# Designing an antibody against UPF0270 protein plu0398

Target sequence: MIIPWQQLEPETLLNLIESFVLREGTDYGEDEKSLEQKVANIRHQLERGDVMLVWSELHESVNIVPKEMFHS

Starting Fv, with its heavy chain (HC) and light chain (LC) each numbered sequentially: VH: QVQLVQSGAEVKKPGSSVKVSCEASGVTSNDGVISWVRQAPGQGLEWMGGIDLLSGTANYAQKFQGRVTITADGLTSTVYMELSRLRSEDTAVYFCARSPGVLPRYRHVFYIWGQGTMVTVSA VL: DIQMTQSPSSLSASVGDRVTITCRASQSIRNNLNWYQQKPGKAPSLLIFSTDYLMSGVPSRFSGSGSGTDFTLTISSLQPEDFATYYCQQYKSSSPTFGQGTKVEIK

The two are predicted to dock like this:
Amino acid sequence: MIIPWQQLEPETLLNLIESFVLREGTDYGEDEKSLEQKVANIRHQLERGDVMLVWSELHESVNIVPKEMFHS
Amino acid sequence: QVQLVQSGAEVKKPGSSVKVSCEASGVTSNDGVISWVRQAPGQGLEWMGGIDLLSGTANYAQKFQGRVTITADGLTSTVYMELSRLRSEDTAVYFCARSPGVLPRYRHVFYIWGQGTMVTVSA
Amino acid sequence: DIQMTQSPSSLSASVGDRVTITCRASQSIRNNLNWYQQKPGKAPSLLIFSTDYLMSGVPSRFSGSGSGTDFTLTISSLQPEDFATYYCQQYKSSSPTFGQGTKVEIK
């Protein structure tokens, strides 16, 4: 289920993004960026419409996915 | 729609090199990752390496380090994979595949694939 | 490298059957697992990413589940167009690896 990020309280949105960044990371050398930088990048990508918030009923959590994958 | 169009089939002799191209068509961006994945006849999929289009940085699977070179030409939206010192076991279909440029954790989620390029290595 | 082992290597099934394919990782990959479908002579097609997120246009009869090391692809009611080879692939590490594939054939 797509979550309209624009309707979320700013603090709620920030907490969701932080939770995503902290959850289930990969080993891709992302260690060079701070938590704050990763969060800021995602917030910018949301504002540009490049990513979407998606609720997963199975995982009972919010995921962030690239829009181009969701349409392909 | 983004499409990846690869160069045509190649027949090569052992010891030579092959260079396969992968051209993005349609709506393109200057970010994302293009990876190369090969498949020997009747066998599974094997990741060889990839290039980050924004940074220009290429990364390679350990098995291919020193034999494979992946480069990008931003002017033509084309990525190249060159495999050197070919052996008969390098006979395979070589695919390019795109991963999204946003959200680095999805860097190895191959959601668009080229049509594949058959490379046959025989004496 | 993280090794991915699929089971079974092949299976024969009839249209309408429920089909289950398993994939096991040599170490935890959390939910960083993709499923691909490949038909003969064609490129692979991404079906599912992050264990259970169906790509746009993938029929709802496909589902994924699992976490950690053990994952499952299920086709609830097999259709004629589903006869293909299926691959799992981890993307936890910087060197992604694929399972050996599971060929689904007409009985």

All structures and binding outcomes here are computed, not measured.

## The HC CDR3 loop beside target Q45

What happens with HC V102->N, which replaces a valine lying against target Q45, V51 and P66? The mutant is predicted to bind better and becomes the baseline. Asparagine hydrogen-bonds to target Q45 through both side chain and backbone, and also to the backbone of target D50. This spot probably rewards a polar partner.

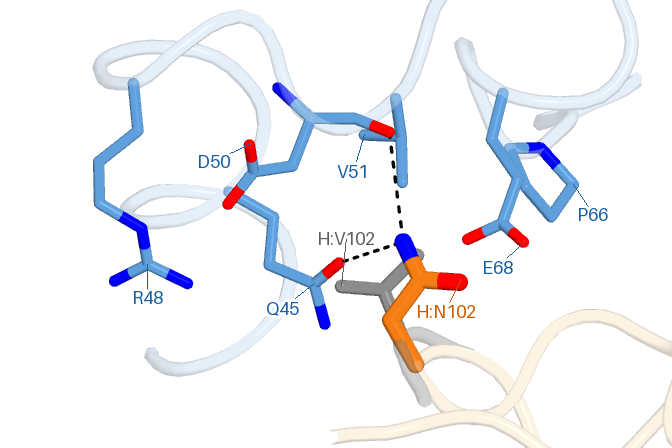
HC V102->N near target Q45, D50 and P66, with the old side chain gray, the new one orange and target residues blue. Only one of the repeated predictions is pictured each time, with dashes for its possible hydrogen bonds; a bond that most other predictions lack is treated as absent in the text.

Can that asparagine, bonded to target Q45 and D50, be lengthened by HC N102->Q? Computed binding goes down, so asparagine stays. Glutamine reaches target E68 but loses the side-chain bond to Q45 and the bond to D50, suggesting that the amide's placement matters.

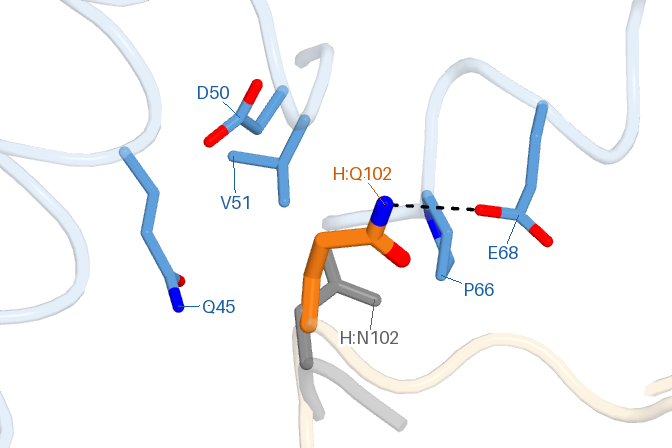
HC N102->Q with target Q45, D50 and E68.

## The LC loops

In CDR1, LC R30 hydrogen-bonds to the backbone of target G25. What does LC R30->N do? Predicted binding holds steady, and the baseline stands. Asparagine makes the same bond, which apparently needs no charge.

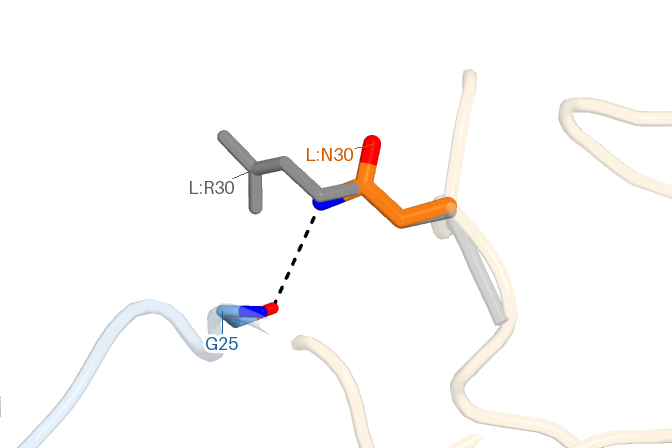
LC R30->N beside target G25, with the old binder overlaid on the new pose.

How about reversing a CDR2 charge with LC D52->R, where aspartate hydrogen-bonds to target S56 and touches L58? The two perform alike in silico, and aspartate stays. Arginine rests against target H59 instead, perhaps an even trade.

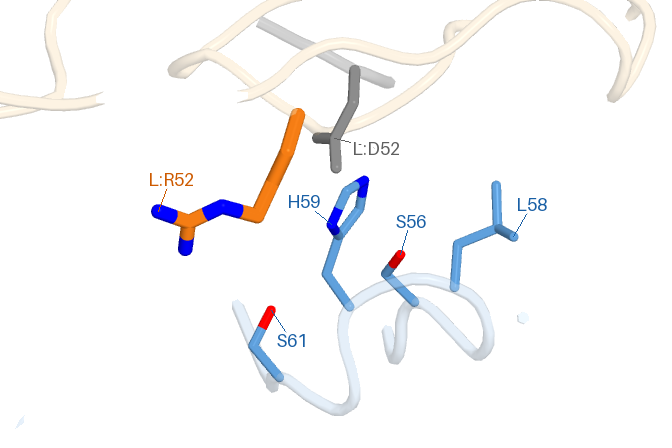
LC D52->R among target S56, L58 and H59.

In CDR3, LC K92 holds target D27 by a salt bridge and a backbone hydrogen bond. Does LC K92->N change anything? Computed binding is about the same, and the mutation is set aside. Asparagine loses both links and only grazes target T26, so they may contribute little.

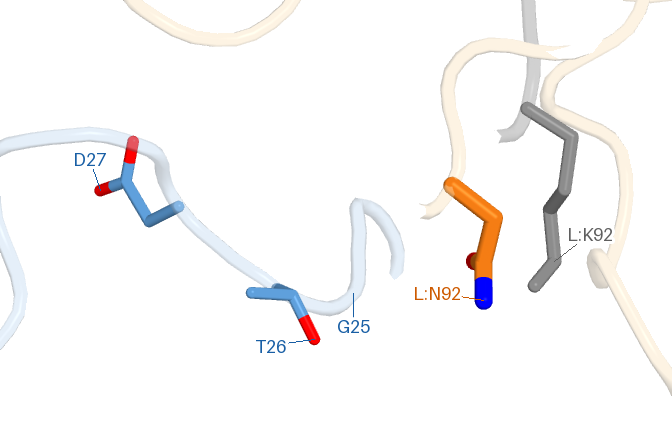
LC K92->N beside target G25, T26 and D27.

## The hydrophobic surface around target P66

What if LC K92->Y replaces that same lysine while HC L103->V shortens a leucine nestled against target I42, V51, I64 and P66? The pair is predicted to diminish binding and is dropped. Tyrosine lies along target G25 to D27, but valine keeps only P66, and HC N102 loses its side-chain bond to target Q45. Reduced hydrophobic contact is a plausible cause, though neither mutation is tested alone.

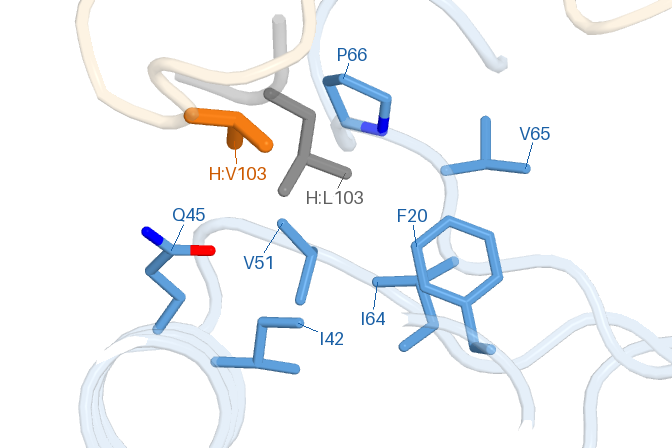
HC L103->V with target I42, V51, I64 and P66.

HC P100 touches target P66, E68 and M69, while LC Y53 touches target V54, S56 and N63. How do HC P100->F and LC Y53->R fare together? The design is predicted to bind far worse and is discarded. No reliable binding arrangement emerges, so contacts cannot explain the loss or assign it to either mutation.

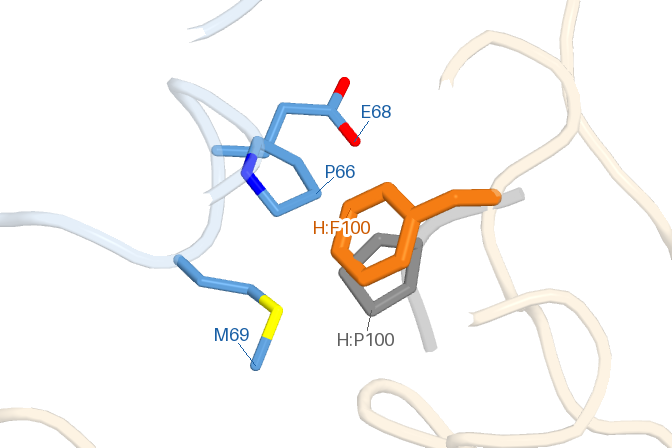
HC P100->F near target P66, E68 and M69.

## The target loop around Y28 and its surroundings

In CDR2, HC D52 has no consistent contact with the target. Can HC D52->L matter? It is predicted to boost binding and joins the baseline. Leucine settles against target Y28 and E30, while HC T57 and HC N59 also engage that tyrosine. A nonpolar side chain probably suits the aromatic ring, and removing a negative charge near target E30 may help.

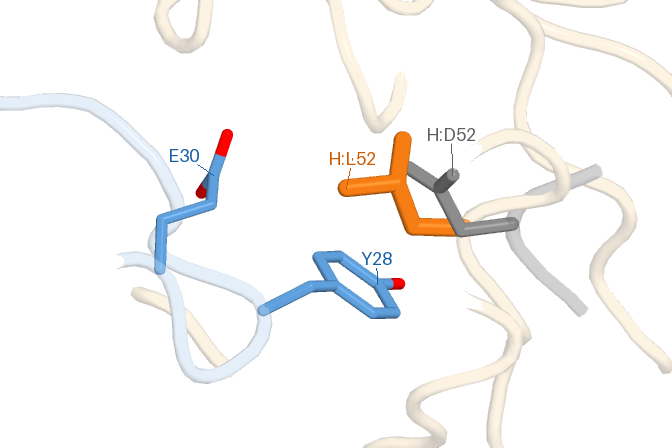
HC D52->L beside target Y28 and E30.

HC Y106 lies against target F20, I64, V65 and P66, hydrogen-bonding to N63 and the I64 backbone. What follows when HC Y106->F removes its hydroxyl? Computed binding scarcely moves, and tyrosine is kept. Phenylalanine loses the bonds but still covers target V65 and P66, suggesting that the ring matters more than the hydroxyl.

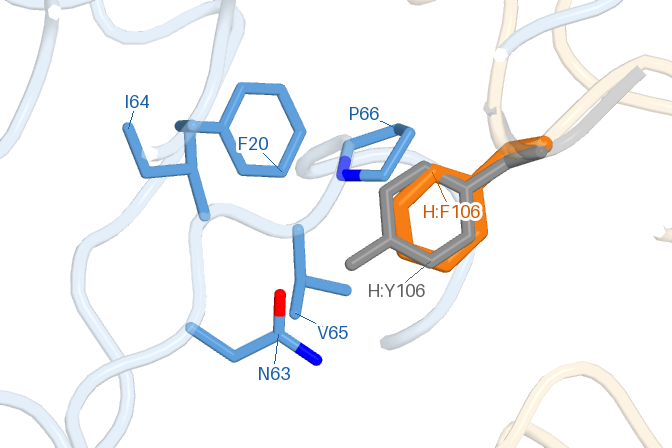
HC Y106->F with target N63, I64, V65 and P66.

And HC H108->P, at a histidine that hydrogen-bonds to target T26 and Y28? It underperforms severely in silico and is rejected. The complex cannot be modelled with confidence, so any reason is tentative: proline lacks histidine's polar groups and may distort the loop by restricting its backbone.

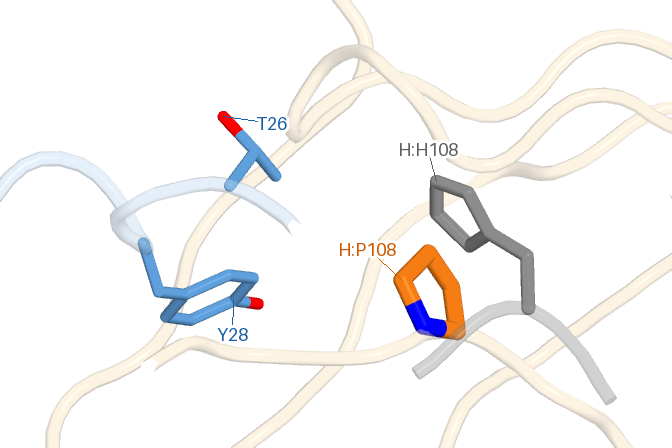
HC H108->P near target T26 and Y28.

With HC L52 in place, what comes of the reversal HC N102->V, at the asparagine bonded to target Q45? Computed binding goes down sharply, so asparagine remains. Valine touches target Q45, V51 and P66 and keeps the backbone bond. Like glutamine, however, it makes no side-chain bond to target Q45, which points to that bond as asparagine's advantage.

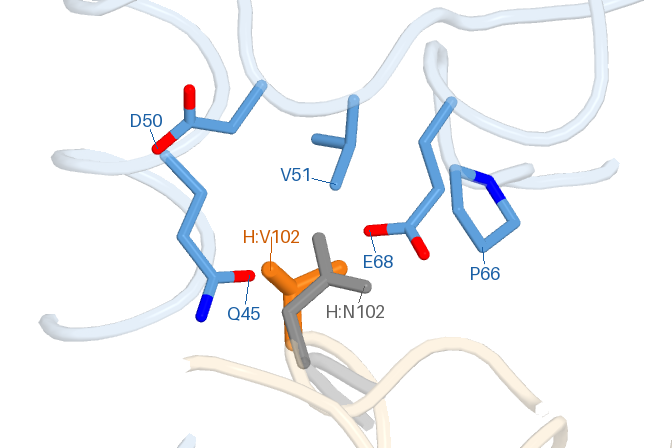
HC N102->V with target Q45, V51 and P66.

LC R30 now sits against target R23, bringing positive charges together. What is the effect of LC R30->T? The design is predicted to bind about equally well, leaving the baseline unchanged. Threonine finds no lasting contact. Together with the earlier asparagine result, this suggests that the position contributes little.

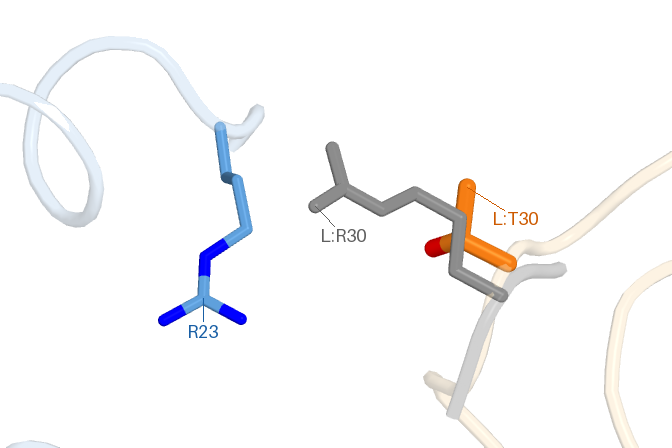
LC R30->T near target R23.

HC R107 bonds to the target T26 backbone, leans on Y28 and forms a salt bridge with E30, while LC D52 still meets target S56 and L58. What do HC R107->K and LC D52->L do together? They are predicted to diminish binding, and neither is kept. The binder shifts: lysine merely brushes target Y28, the new leucine engages target H59, and HC L52 leaves target Y28 and E30. Lysine may be unable to replace arginine's broad bonding group, but the LC mutation could share responsibility.

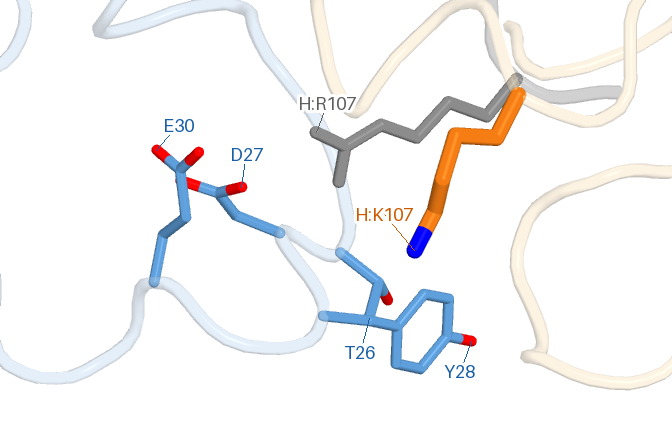
HC R107->K with target T26, Y28 and E30.

## The target's F20 and I64 to P66 patch

HC L103 and HC Y106 both cover target F20, I64, V65 and P66, with the leucine also reaching I42 and V51. How does the patch respond to HC L103->I with HC Y106->D? Computed binding falls steeply, and the baseline is retained. Isoleucine keeps target F20, V51 and P66, while aspartate touches only P66. Swapping a ring for a charge on a nonpolar surface is probably costly, although isoleucine's different branching may contribute.

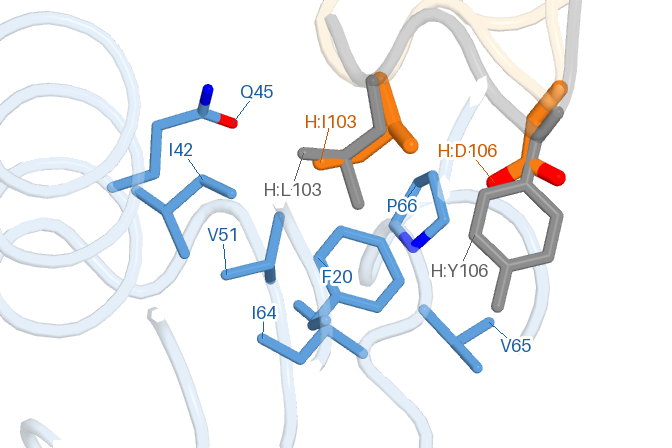
HC L103->I and HC Y106->D among target F20, V51, I64, V65 and P66.

## The target loops around T26 and L58

HC G50 in CDR2 makes only glancing contact with target Y28. What does adding bulk through HC G50->W bring? The mutant underperforms in silico, so glycine stays. Tryptophan gains no stable contact, and both HC L52 and HC T57 lose target Y28. The large ring probably disturbs its neighbours' fit.

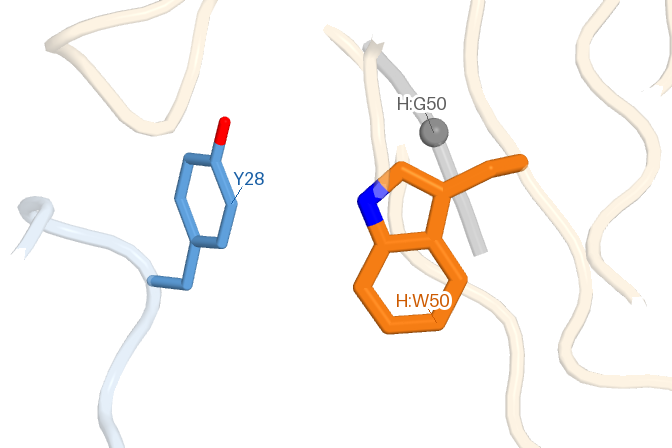
HC G50->W near target Y28.

HC P104 touches target G25 and shares a backbone hydrogen bond with T26, while framework residue LC F49 covers target V65 and M69. What about HC P104->F with LC F49->N? This design is predicted to bind worse and is not carried forward. The new phenylalanine meets target Y28 without the T26 bond, and asparagine keeps only target M69. Either an altered loop shape or lost aromatic packing could be responsible.

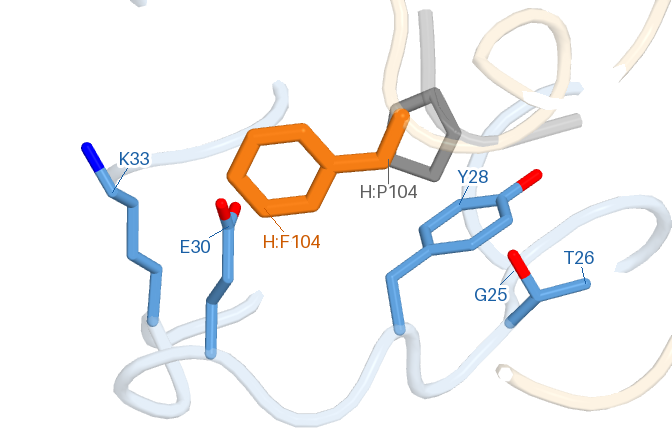
HC P104->F with target G25, T26 and Y28.

HC R105 touches target F20 and bonds to the backbone of the similarly charged R23, while LC D52 contacts target S56 and L58. Where do HC R105->Q and LC D52->E lead? The pair outperforms the baseline in silico, and both are kept. Glutamine hydrogen-bonds to the backbones of target F20 and R23. Glutamate retains the target S56 bond and reaches the backbones of E57 and L58. Relieved repulsion and longer reach may both help, but their shares cannot be separated.

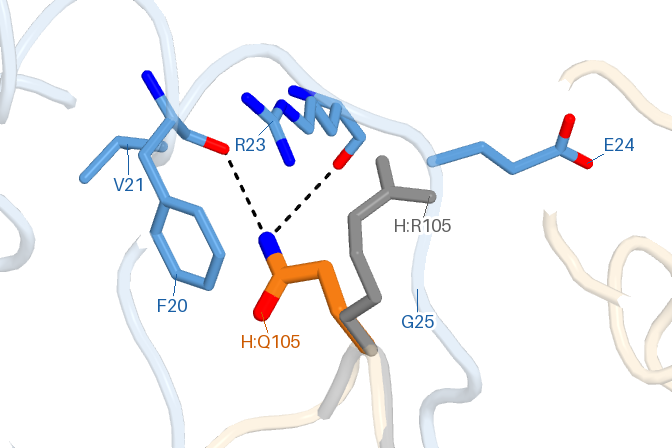
HC R105->Q beside target F20 and R23.

## The whole interface

The best design combines HC D52->L, HC V102->N, HC R105->Q and LC D52->E, and is predicted to bind far better than the starting antibody.

Its sequence: VH: QVQLVQSGAEVKKPGSSVKVSCEASGVTSNDGVISWVRQAPGQGLEWMGGILLLSGTANYAQKFQGRVTITADGLTSTVYMELSRLRSEDTAVYFCARSPGNLPQYRHVFYIWGQGTMVTVSA VL: DIQMTQSPSSLSASVGDRVTITCRASQSIRNNLNWYQQKPGKAPSLLIFSTEYLMSGVPSRFSGSGSGTDFTLTISSLQPEDFATYYCQQYKSSSPTFGQGTKVEIK

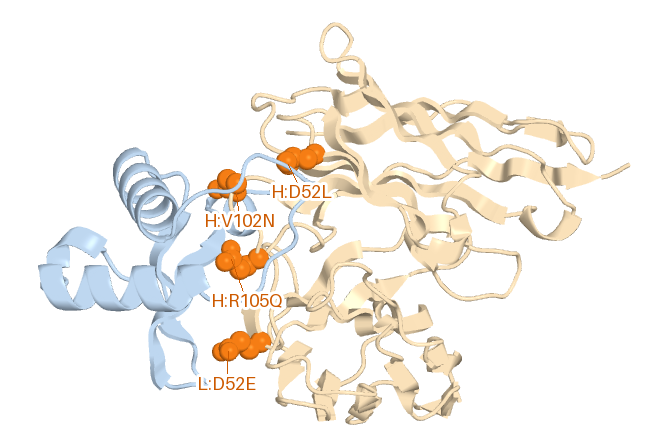
The final complex, with the target pale blue, the binder pale orange and side chains changed from the start as orange spheres.

The predictions favor an interface carried by HC CDR3, with leucine at HC 103 and an aromatic ring at HC 106 covering the nonpolar surface around target P66. Beside them, the best-supported preference is asparagine at HC 102, sized to hydrogen-bond with target Q45. Around target Y28, they favor leucine at HC 52, glycine at HC 50 and histidine at HC 108.

Evidence from paired mutations is less certain, including that for HC 103. It supports keeping the prolines at HC 100 and 104, arginine at HC 107 and aromatics at LC 49 and 53, and combining a neutral amide at HC 105 with glutamate at LC 52. LC 30 and LC 92 appear more tolerant.

The changes to avoid, according to the predictions, are shorter or charged side chains on the hydrophobic patch, a longer amide or valine at HC 102, proline at HC 108 and bulk at HC 50.